The target is a thioredoxin family protein from Paraburkholderia.

Target sequence: MKLTRMMPSALAALLFSMTAFAGTTAPFDQKMFDDLAHTGKPVIISVRAPWCPICKVQVPVEDSVMKSDAFKDVTLMTVDFDSQKDILKELNVSKQSAILVYKSGREVGRSIGDKNKDSIETLMKKAI

Starting binder: MEFFDSLSSEEKEAVLRELVRMYRENRRRGGSEEERREILEIIKYLFGPFDDEELDELYYEYFQ

The two are predicted to dock like this:
């Protein structure tokens, strides 16, 4: 009976199909950021806070962009404005609602307080 | 900025809510433009830039 062998192959194909169509969103981690930079993979930094009304506008736009196939190799890392002040200092960010884009370990764009869908998308597209 | 940073998320939202309320009340009564500008600068410093229309939207969200 070949049912057992077919199940692993079918499951693997489904997993590959699902992972091929969206970018990754994760909390900021210095080792992950450094590893992505060293491998030439793009990173977007989204500086957020639960109390931030501008962030409430930005997050749905960011999520929508990250779900597109064009962003499948992009990692968006979230930085908490209140609890990760050391990271904010290293990034030279003093305000919540900042979005930074890194390509091959080099910053290629940033905004602070951007609420416009089109300009947010234009900035994020610098990652690809 | 150290005092504000020590507040919880709920407390920070309450600060924004009260500043927006103060701004709107001053405007409604035709109060001092200088006081309104000072309130706006505090909001901008703590929470980021907002124009008058955006502050009106925040007020309606908080005080329906």
């Amino acid at each position: 009976m070949k049912l057992t062998r077919m199940m692993p192959s079918a499951l693997a194909a489904l997993l590959f199909s699902m992972t091929a169509f969206a970018g990754t969103t994760a909390p900021f981690d210095q080792k992950m950021f450094d590893d992505l930079a060293h491998t030439g993979k793009p990173v977007i930094i989204s500086v957020r806070a639960p109390w931030c009304p501008i962030c409430k506008v930005q997050v749905p736009v960011e999520d929508s962009v990250m779900k597109s196939d064009a962003f499948k190799d992009v990692t968006l890392m979230t930085v908490d404005f209140d609890s990760q002040k050391d990271i904010l200092k290293e990034l030279n960010v003093s305000k919540q609602s900042a979005i930074l884009v890194y390509k091959s370990g080099r910053e290629v764009g940033r905004s602070i307080g951007d609420k416009n869908k089109d300009s947010i998308e234009t900035l994020m597209k610098k990652a690809i | 900025m150290e005092f504000f940073d020590s507040l919880s998320s709920e407390e920070k939202e309450a600060v924004l809510r009260e500043l927006v309320r103060m701004y709107r009340e001053n405007r409604r009564r035709g109060g001092s433009e200088e006081e309104r500008r000072e309130i706006l600068e505090i909001i901008k410093y703590l929470f980021g830039p907002f124009d008058d229309e955006e502050l009106d939207e925040l007020y309606y969200e908080y005080f329906q």

Every structure and binding outcome here is a prediction from computer modelling, not a measurement.

## Trial 1

Q: Is the binder variant S9M+L58I worth pursuing for binding?

A: No, it is predicted to bind worse than the starting design. Methionine adds bulk to helix 2, and isoleucine moves a side-chain branch in helix 4. Neither design is placed reliably on the target, so contacts cannot explain the loss. The start remains the running best.

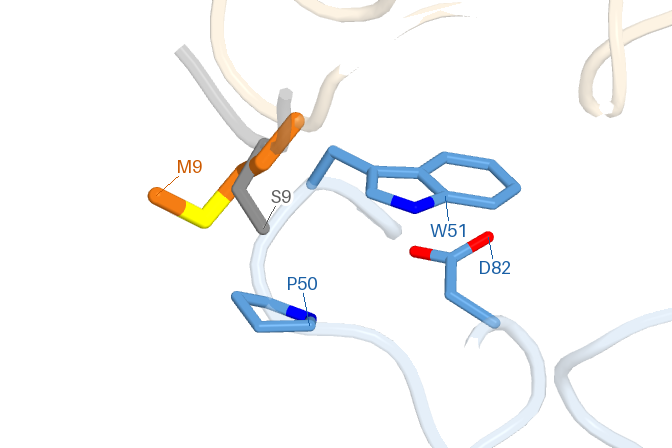
S9M beside target P50, W51 and D82, with the old side chain gray, the new one orange and target residues blue. Only one of the repeated predictions is pictured each time, with dashes for its possible hydrogen bonds; some don't hold up in repeat predictions, and the text doesn't count them.

## Trial 2

Q: Does E41R tend to improve or spoil binding?

A: It seems to do neither, as predicted binding is about the same. The mutation reverses a charge in the binder's helix 3, but how the binder docks remains uncertain. It is not carried forward.

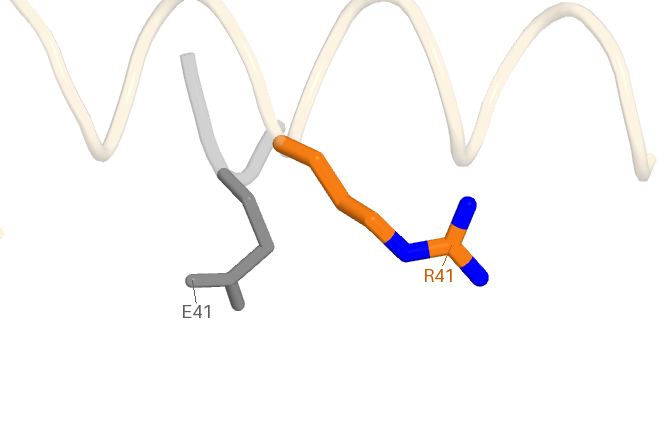
E41R, with no target residue near enough to draw.

## Trial 3

Q: Does K12S+F47L reduce the binder's affinity for the target?

A: Yes, predicted affinity decreases. The binder gives up a positive charge in helix 2 and an aromatic ring in helix 3. With no dependable model of either complex, the cause is unclear, and the start stays in place.

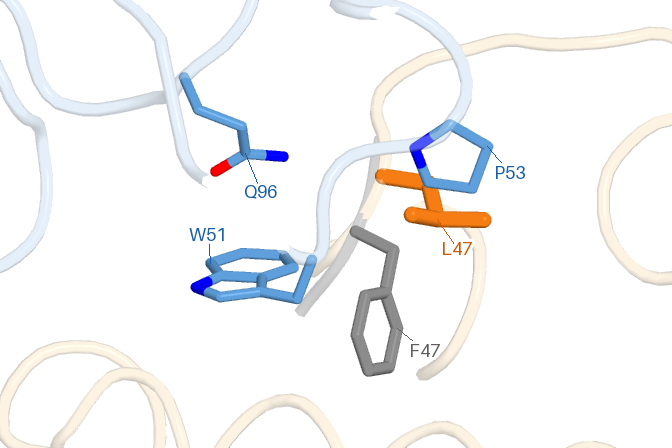
F47L with target W51, P53 and Q96.

## Trial 4

Q: Will the target be bound less tightly after K44E+Y45E?

A: No, it is predicted to be bound far more tightly, and a well-defined complex now emerges. In helix 3, binder E44 grazes target K95, while E45 forms a backbone hydrogen bond with it. Trading a lysine and a tyrosine for acids plausibly suits this positively charged neighbour, though neither mutation can be credited alone. This becomes the running best.

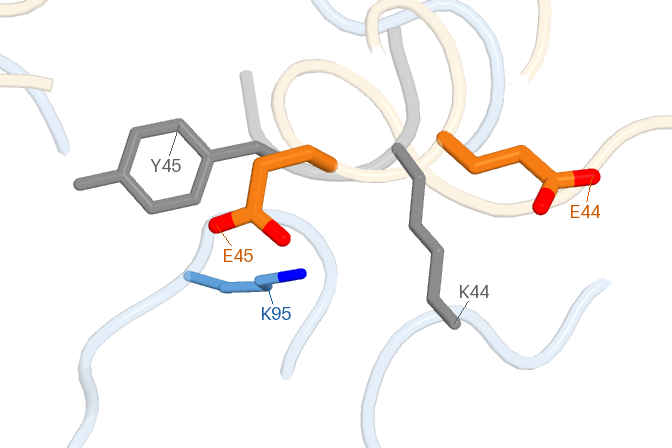
K44E+Y45E with target K95.

## Trial 5

Q: Is E54A worth pursuing for binding?

A: No, it is predicted to bind far worse. Binder E54, in helix 4, lies against target K115 and forms a salt bridge with it. Alanine has neither the reach nor the charge to do this, which probably explains why the variant has no reliable placement. E54 stays.

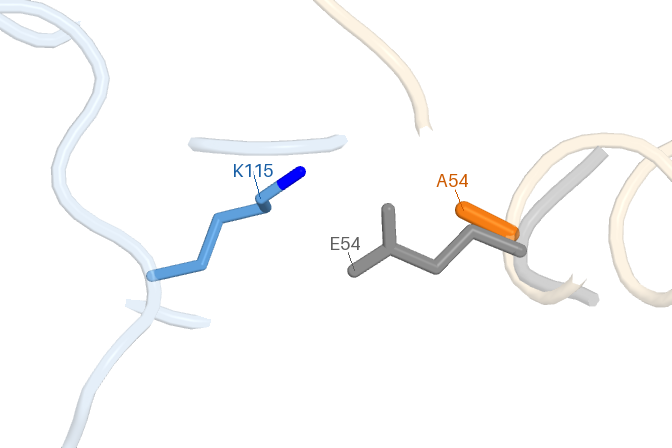
E54A laid onto the earlier design's pose, with target K115.

## Trial 6

Q: Would D5Y+S9V improve or spoil binding?

A: It is predicted to spoil it badly. In helix 1, binder D5 brushes target K85, and tyrosine brushes both D82 and K85. In helix 2, S9 skims target P50, W51 and D82, whereas valine presses against P50 and W51. Losing an acid near a lysine may hurt, but the contacts do not clearly explain so large a drop. The pair is discarded.

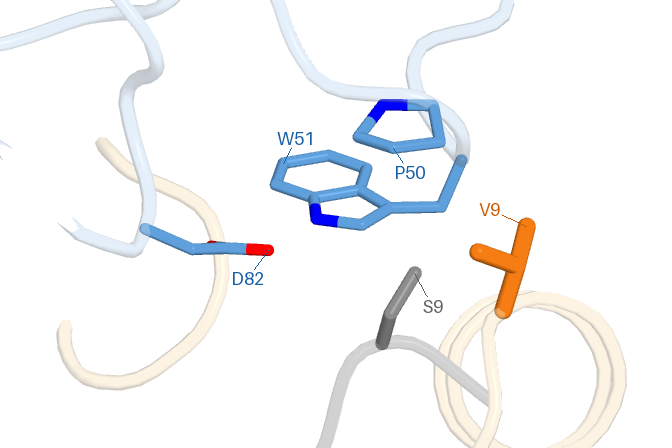
S9V with target P50, W51 and D82.

## Trial 7

Q: Does E45R+F50A lower affinity for the target?

A: Yes, computed affinity falls sharply. Binder E45 has a backbone hydrogen bond to target K95, and the loop residue F50 covers target P53 and I54. The variant cannot be docked with confidence. Removing the ring from that nonpolar patch could be responsible, as could putting a positive charge near K95. The running best is unchanged.

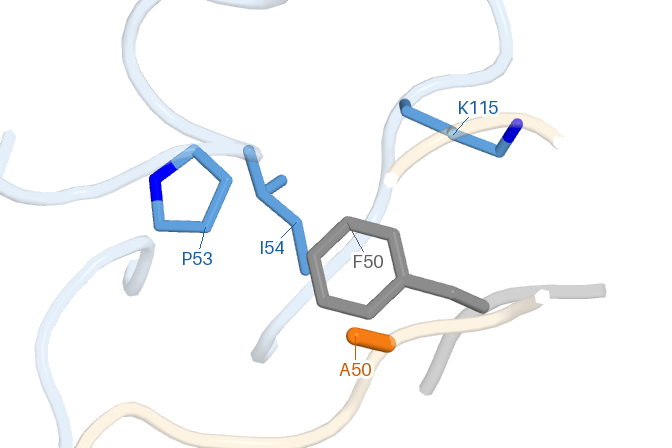
F50A with target P53, I54 and K115.

## Trial 8

Q: Will the target be held less tightly after L46F+F47Y?

A: No, more tightly, according to the prediction. Both helix 3 positions keep their roles: binder F46 retains the backbone hydrogen bond to target Q96, and Y47 rests on target W51 as phenylalanine did. Elsewhere, binder D5 gains a salt bridge with target K85. A subtly better seating may explain the gain, but the two mutations cannot be separated. Both join the running best.

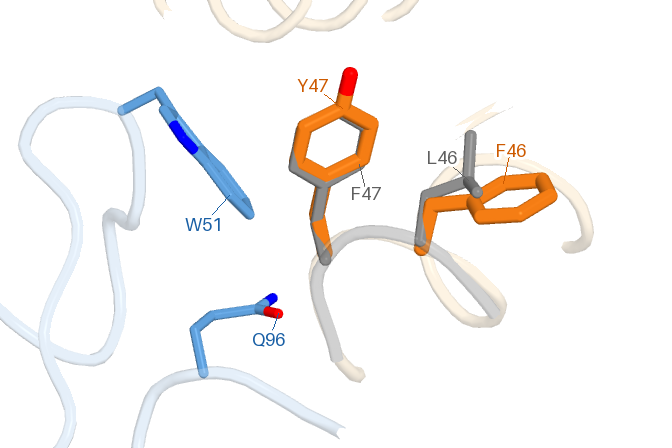
L46F+F47Y with target W51 and Q96.

## Trial 9

Q: Is K12R+F50Y a variant to pursue for binding?

A: No, its predicted binding is much weaker. Binder K12 lies along target W51 and forms a salt bridge with D82, despite the like charge of target K85 nearby. Binder F50 sits on target P53 and I54. The substitutions look conservative, yet no convincing complex remains. Arginine's broader tip or tyrosine's hydroxyl may fit poorly, and neither is kept.

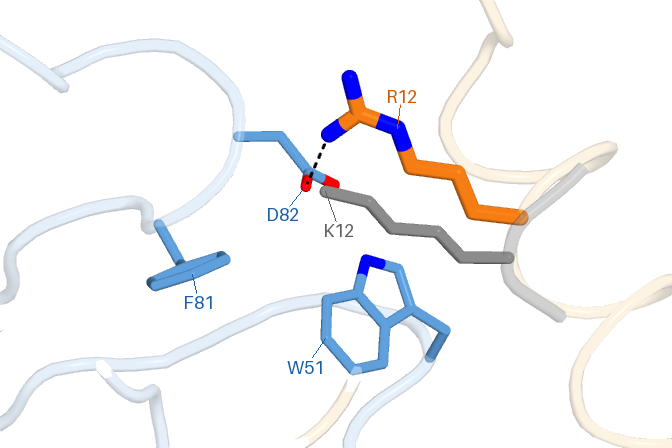
K12R with target W51, F81 and D82.

## Trial 10

Q: Does G48L tend to help or harm binding?

A: It is predicted to help. Binder G48, in the loop after helix 3, makes only slight contact with target I54. Leucine nestles against both I54 and K95. It probably fills space that glycine leaves open, burying nonpolar surface on the isoleucine and perhaps on the lysine's hydrocarbon stem. This variant becomes the running best.

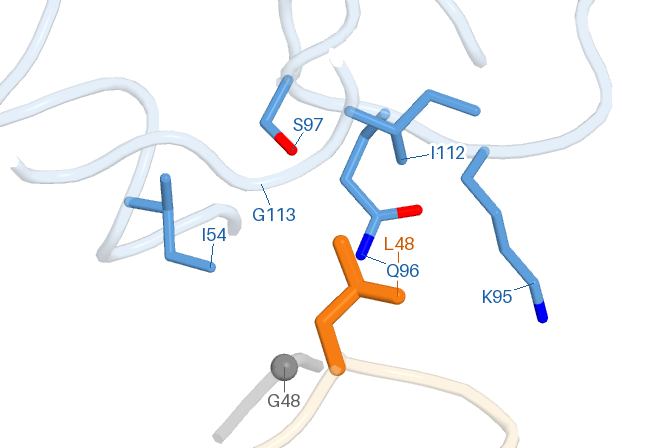
G48L with target I54, K95, Q96, S97, I112 and G113.

## Trial 11

Q: Does E45Q+P49E reduce the binder's affinity?

A: Yes, modelled affinity drops a great deal. Binder E45 and the loop residue P49 make backbone hydrogen bonds to target K95 and K115, respectively. The variant docks differently, and neither new residue holds a consistent contact. Backbone bonds depend on chain shape, so losing proline's rigidity may matter, though the lost charge at 45 could too. The pair is dropped.

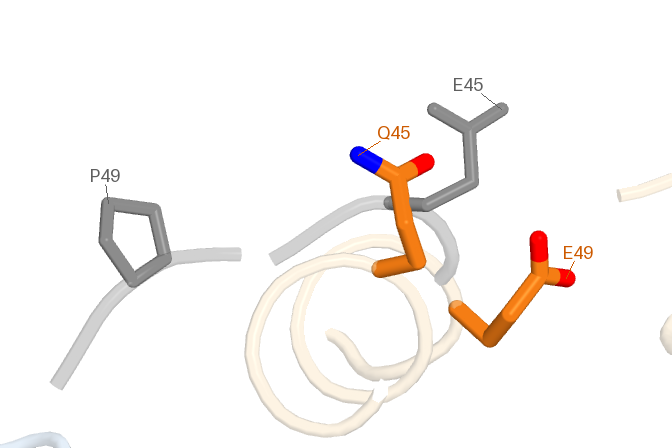
E45Q+P49E, with the old binder laid onto the new pose and no target residue close enough to draw.

## Trial 12

Q: Will the target be bound less tightly after S9K+E54R?

A: Yes, far less tightly in the prediction. Binder S9 lightly touches target P50, W51 and D82, while E54 pairs with target K115. Arginine would turn that attraction into repulsion, and lysine may crowd position 9. These are only inferences, since the variant's placement is uncertain. The running best stands.

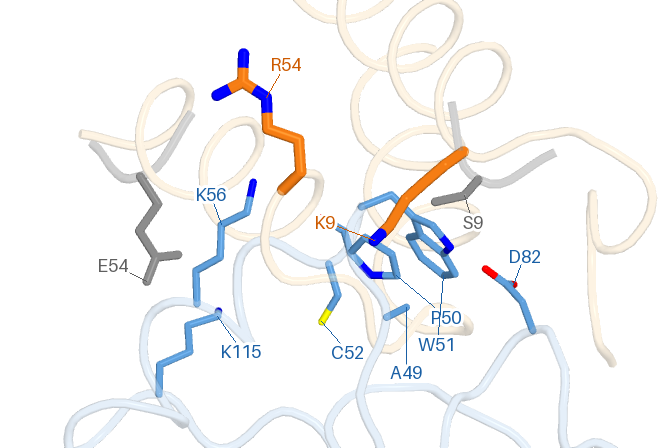
S9K+E54R laid onto the earlier design's pose, with target residues including P50, W51, D82 and K115.

## Trial 13

Q: Is F50I worth taking further for binding?

A: No, it is expected to bind far worse. Binder F50 spans target P53, I54 and K115, but isoleucine reaches only P53. Binder S9 gains a hydrogen bond to target D82 and binder E61 a salt bridge with target K56, while binder K12 moves near the like-charged target K85. The new bonds apparently cannot make up for the ring's broad coverage. F50 is retained.

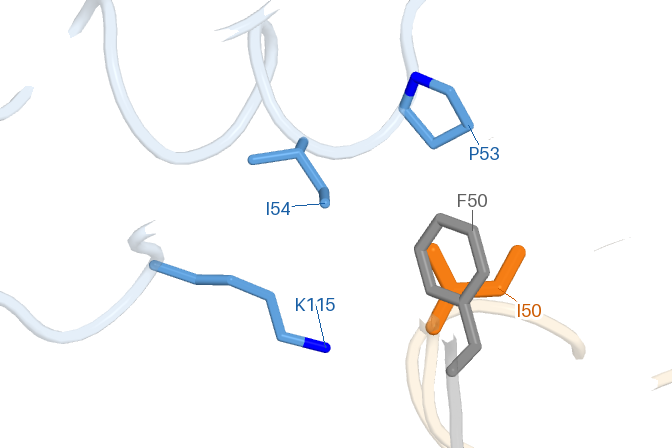
F50I with target P53, I54 and K115.

## Trial 14

Q: Is E13M+F46Y likely to improve or spoil binding?

A: It is predicted to spoil it. Binder E13, in helix 2, leans on target W51 and forms a salt bridge with K56, and methionine keeps only the W51 contact. Binder Y46 preserves the backbone hydrogen bond to target Q96, and binder Y62 newly meets target K56. The lost charge pair is a plausible cause, though it is not tested alone. Neither mutation is adopted.

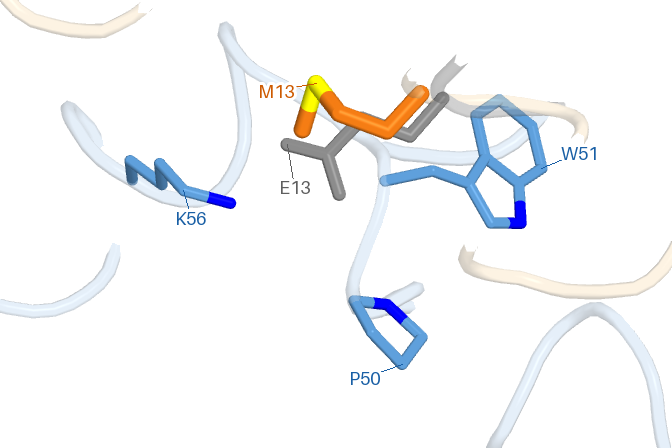
E13M with target P50, W51 and K56.

## Trial 15

Q: Does E45R+E54M weaken affinity for the target?

A: Yes, predicted affinity decreases. Binder R45 keeps the backbone hydrogen bond to target K95, so that bond does not require glutamate. Binder M54 lies against target P53, I54 and K115 but cannot form E54's salt bridge. Binder D51 now pairs with K115, while binder P49 loses its backbone bond to it. The added packing and substitute bridge may soften the loss, but the running best stays.

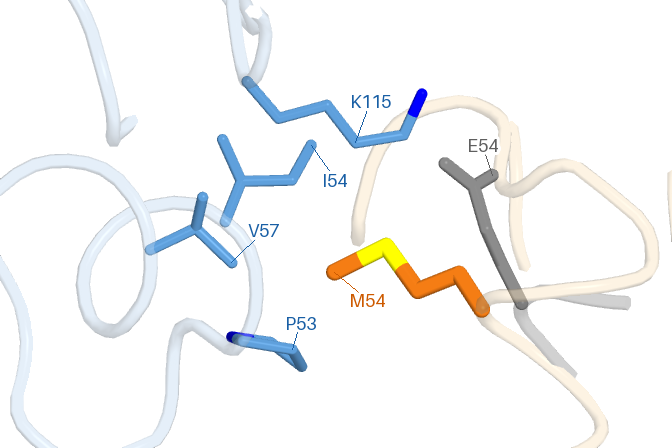
E54M with target P53, I54, V57 and K115.

## Trial 16

Q: Will the binder hold the target less tightly after E54S?

A: Yes, the modelled binding is far weaker, and the docking becomes unreliable. Serine is polar but short and uncharged, so it probably cannot replace either the packing or the salt bridge of binder E54 with target K115. As with alanine, the mutation is set aside.

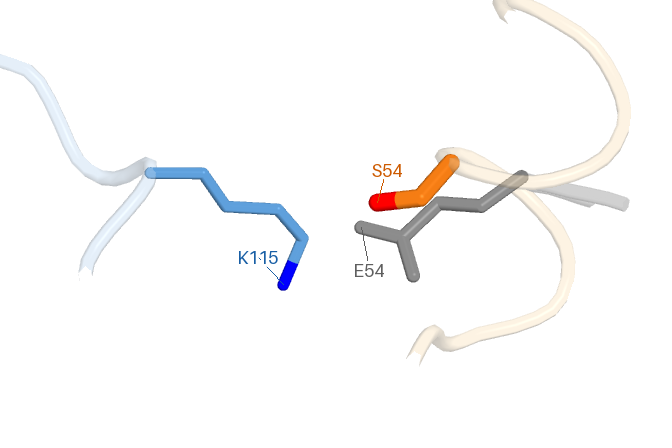
E54S with target K115.

## Trial 17

Q: Is the Y47L variant worth pursuing for binding?

A: No, it is predicted to bind much worse. Binder Y47 rests against target W51, and with leucine no trustworthy complex is found. Both phenylalanine and tyrosine make this contact, which suggests that the tryptophan favors a flat aromatic partner over a branched aliphatic one. Y47 remains.

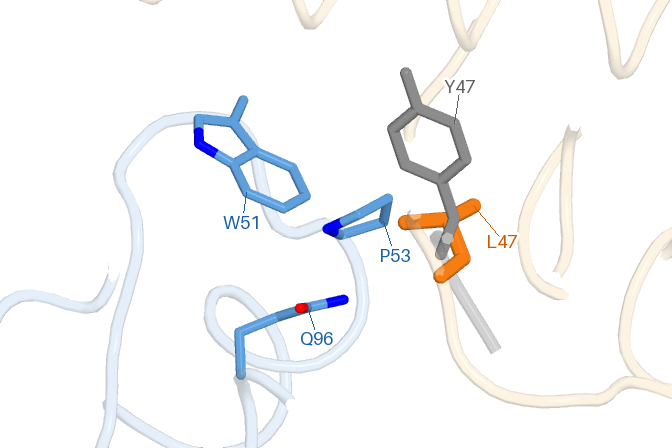
Y47L with target W51, P53 and Q96.

## Trial 18

Q: Does E54K tend to improve or spoil binding?

A: It is predicted to spoil it severely, leaving the binder without a clear placement. Lysine is long enough to reach target K115, but it brings a like charge where binder E54 offers an opposite one. Repulsion is the likely explanation, consistent with the arginine variant. The running best keeps its glutamate.

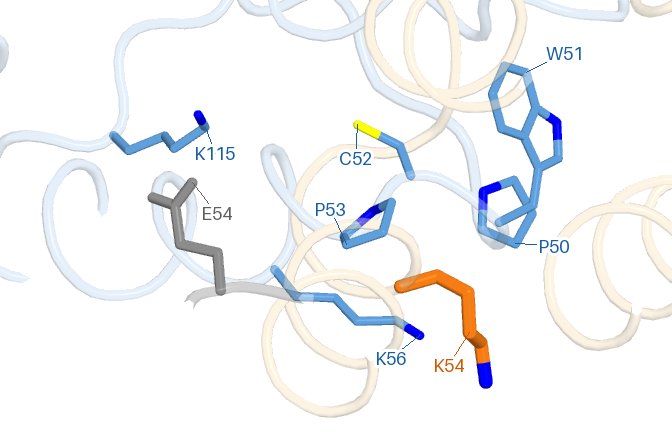
E54K laid onto the earlier design's pose, with target residues including P53, K56 and K115.

## Trial 19

Q: Does E13Q+L16H reduce the binder's affinity for the target?

A: Yes, computed affinity falls steeply. In helix 2, binder E13 contacts target W51 and pairs with K56, while L16 lies on target P53. Glutamine removes the charge, and histidine puts a polar ring at a nonpolar contact. Either could explain why the variant's docking is uncertain. The pair is not carried forward.

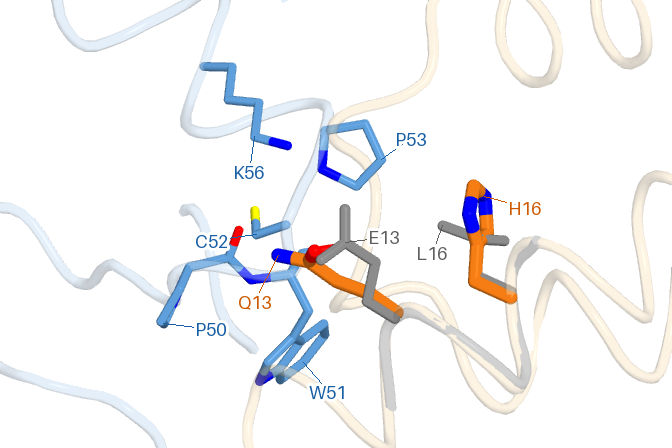
E13Q+L16H laid onto the earlier design's pose, with target residues including W51, P53 and K56.

## What this target wants

The overall best design comes from trial 10. It carries K44E+Y45E+L46F+F47Y+G48L and is predicted to bind far better than the start, with a confidently modelled interface.

Final binder: MEFFDSLSSEEKEAVLRELVRMYRENRRRGGSEEERREILEIIEEFYLPFDDEELDELYYEYFQ

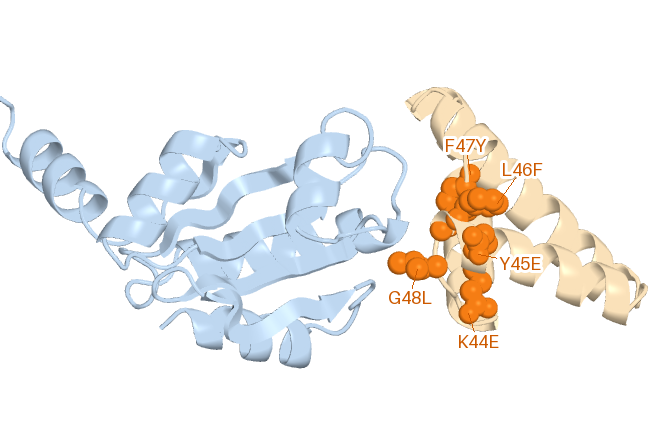
The final complex, with the target pale blue, the binder pale orange and side chains that differ from the start as orange spheres.

The predictions favor close coverage of target W51, P53 and I54. Binder F4, K12, E13 and Y47 surround W51, and position 47 appears to need an aromatic ring. Binder L16, F50 and L58 supply nonpolar side chains to P53, while L48 and F50 cover I54. Single mutations support leucine over glycine at 48 and phenylalanine over isoleucine at 50.

Around this patch, the predictions favor complementary charges: binder E54 with target K115, E13 with K56, D5 with K85, and K12 with D82. The evidence is strongest for a long, acidic side chain at 54, since the other positions change only in pairs. Binder E45, F46 and P49 add backbone hydrogen bonds to target K95, Q96 and K115, respectively. The acidic pair at 44 and 45 is favored as a unit.

The predictions argue against short or positive side chains at binder position 54 and against giving up the rings at 47 and 50. More tentatively, they discourage enlarging S9, replacing P49 or removing the charge of E13.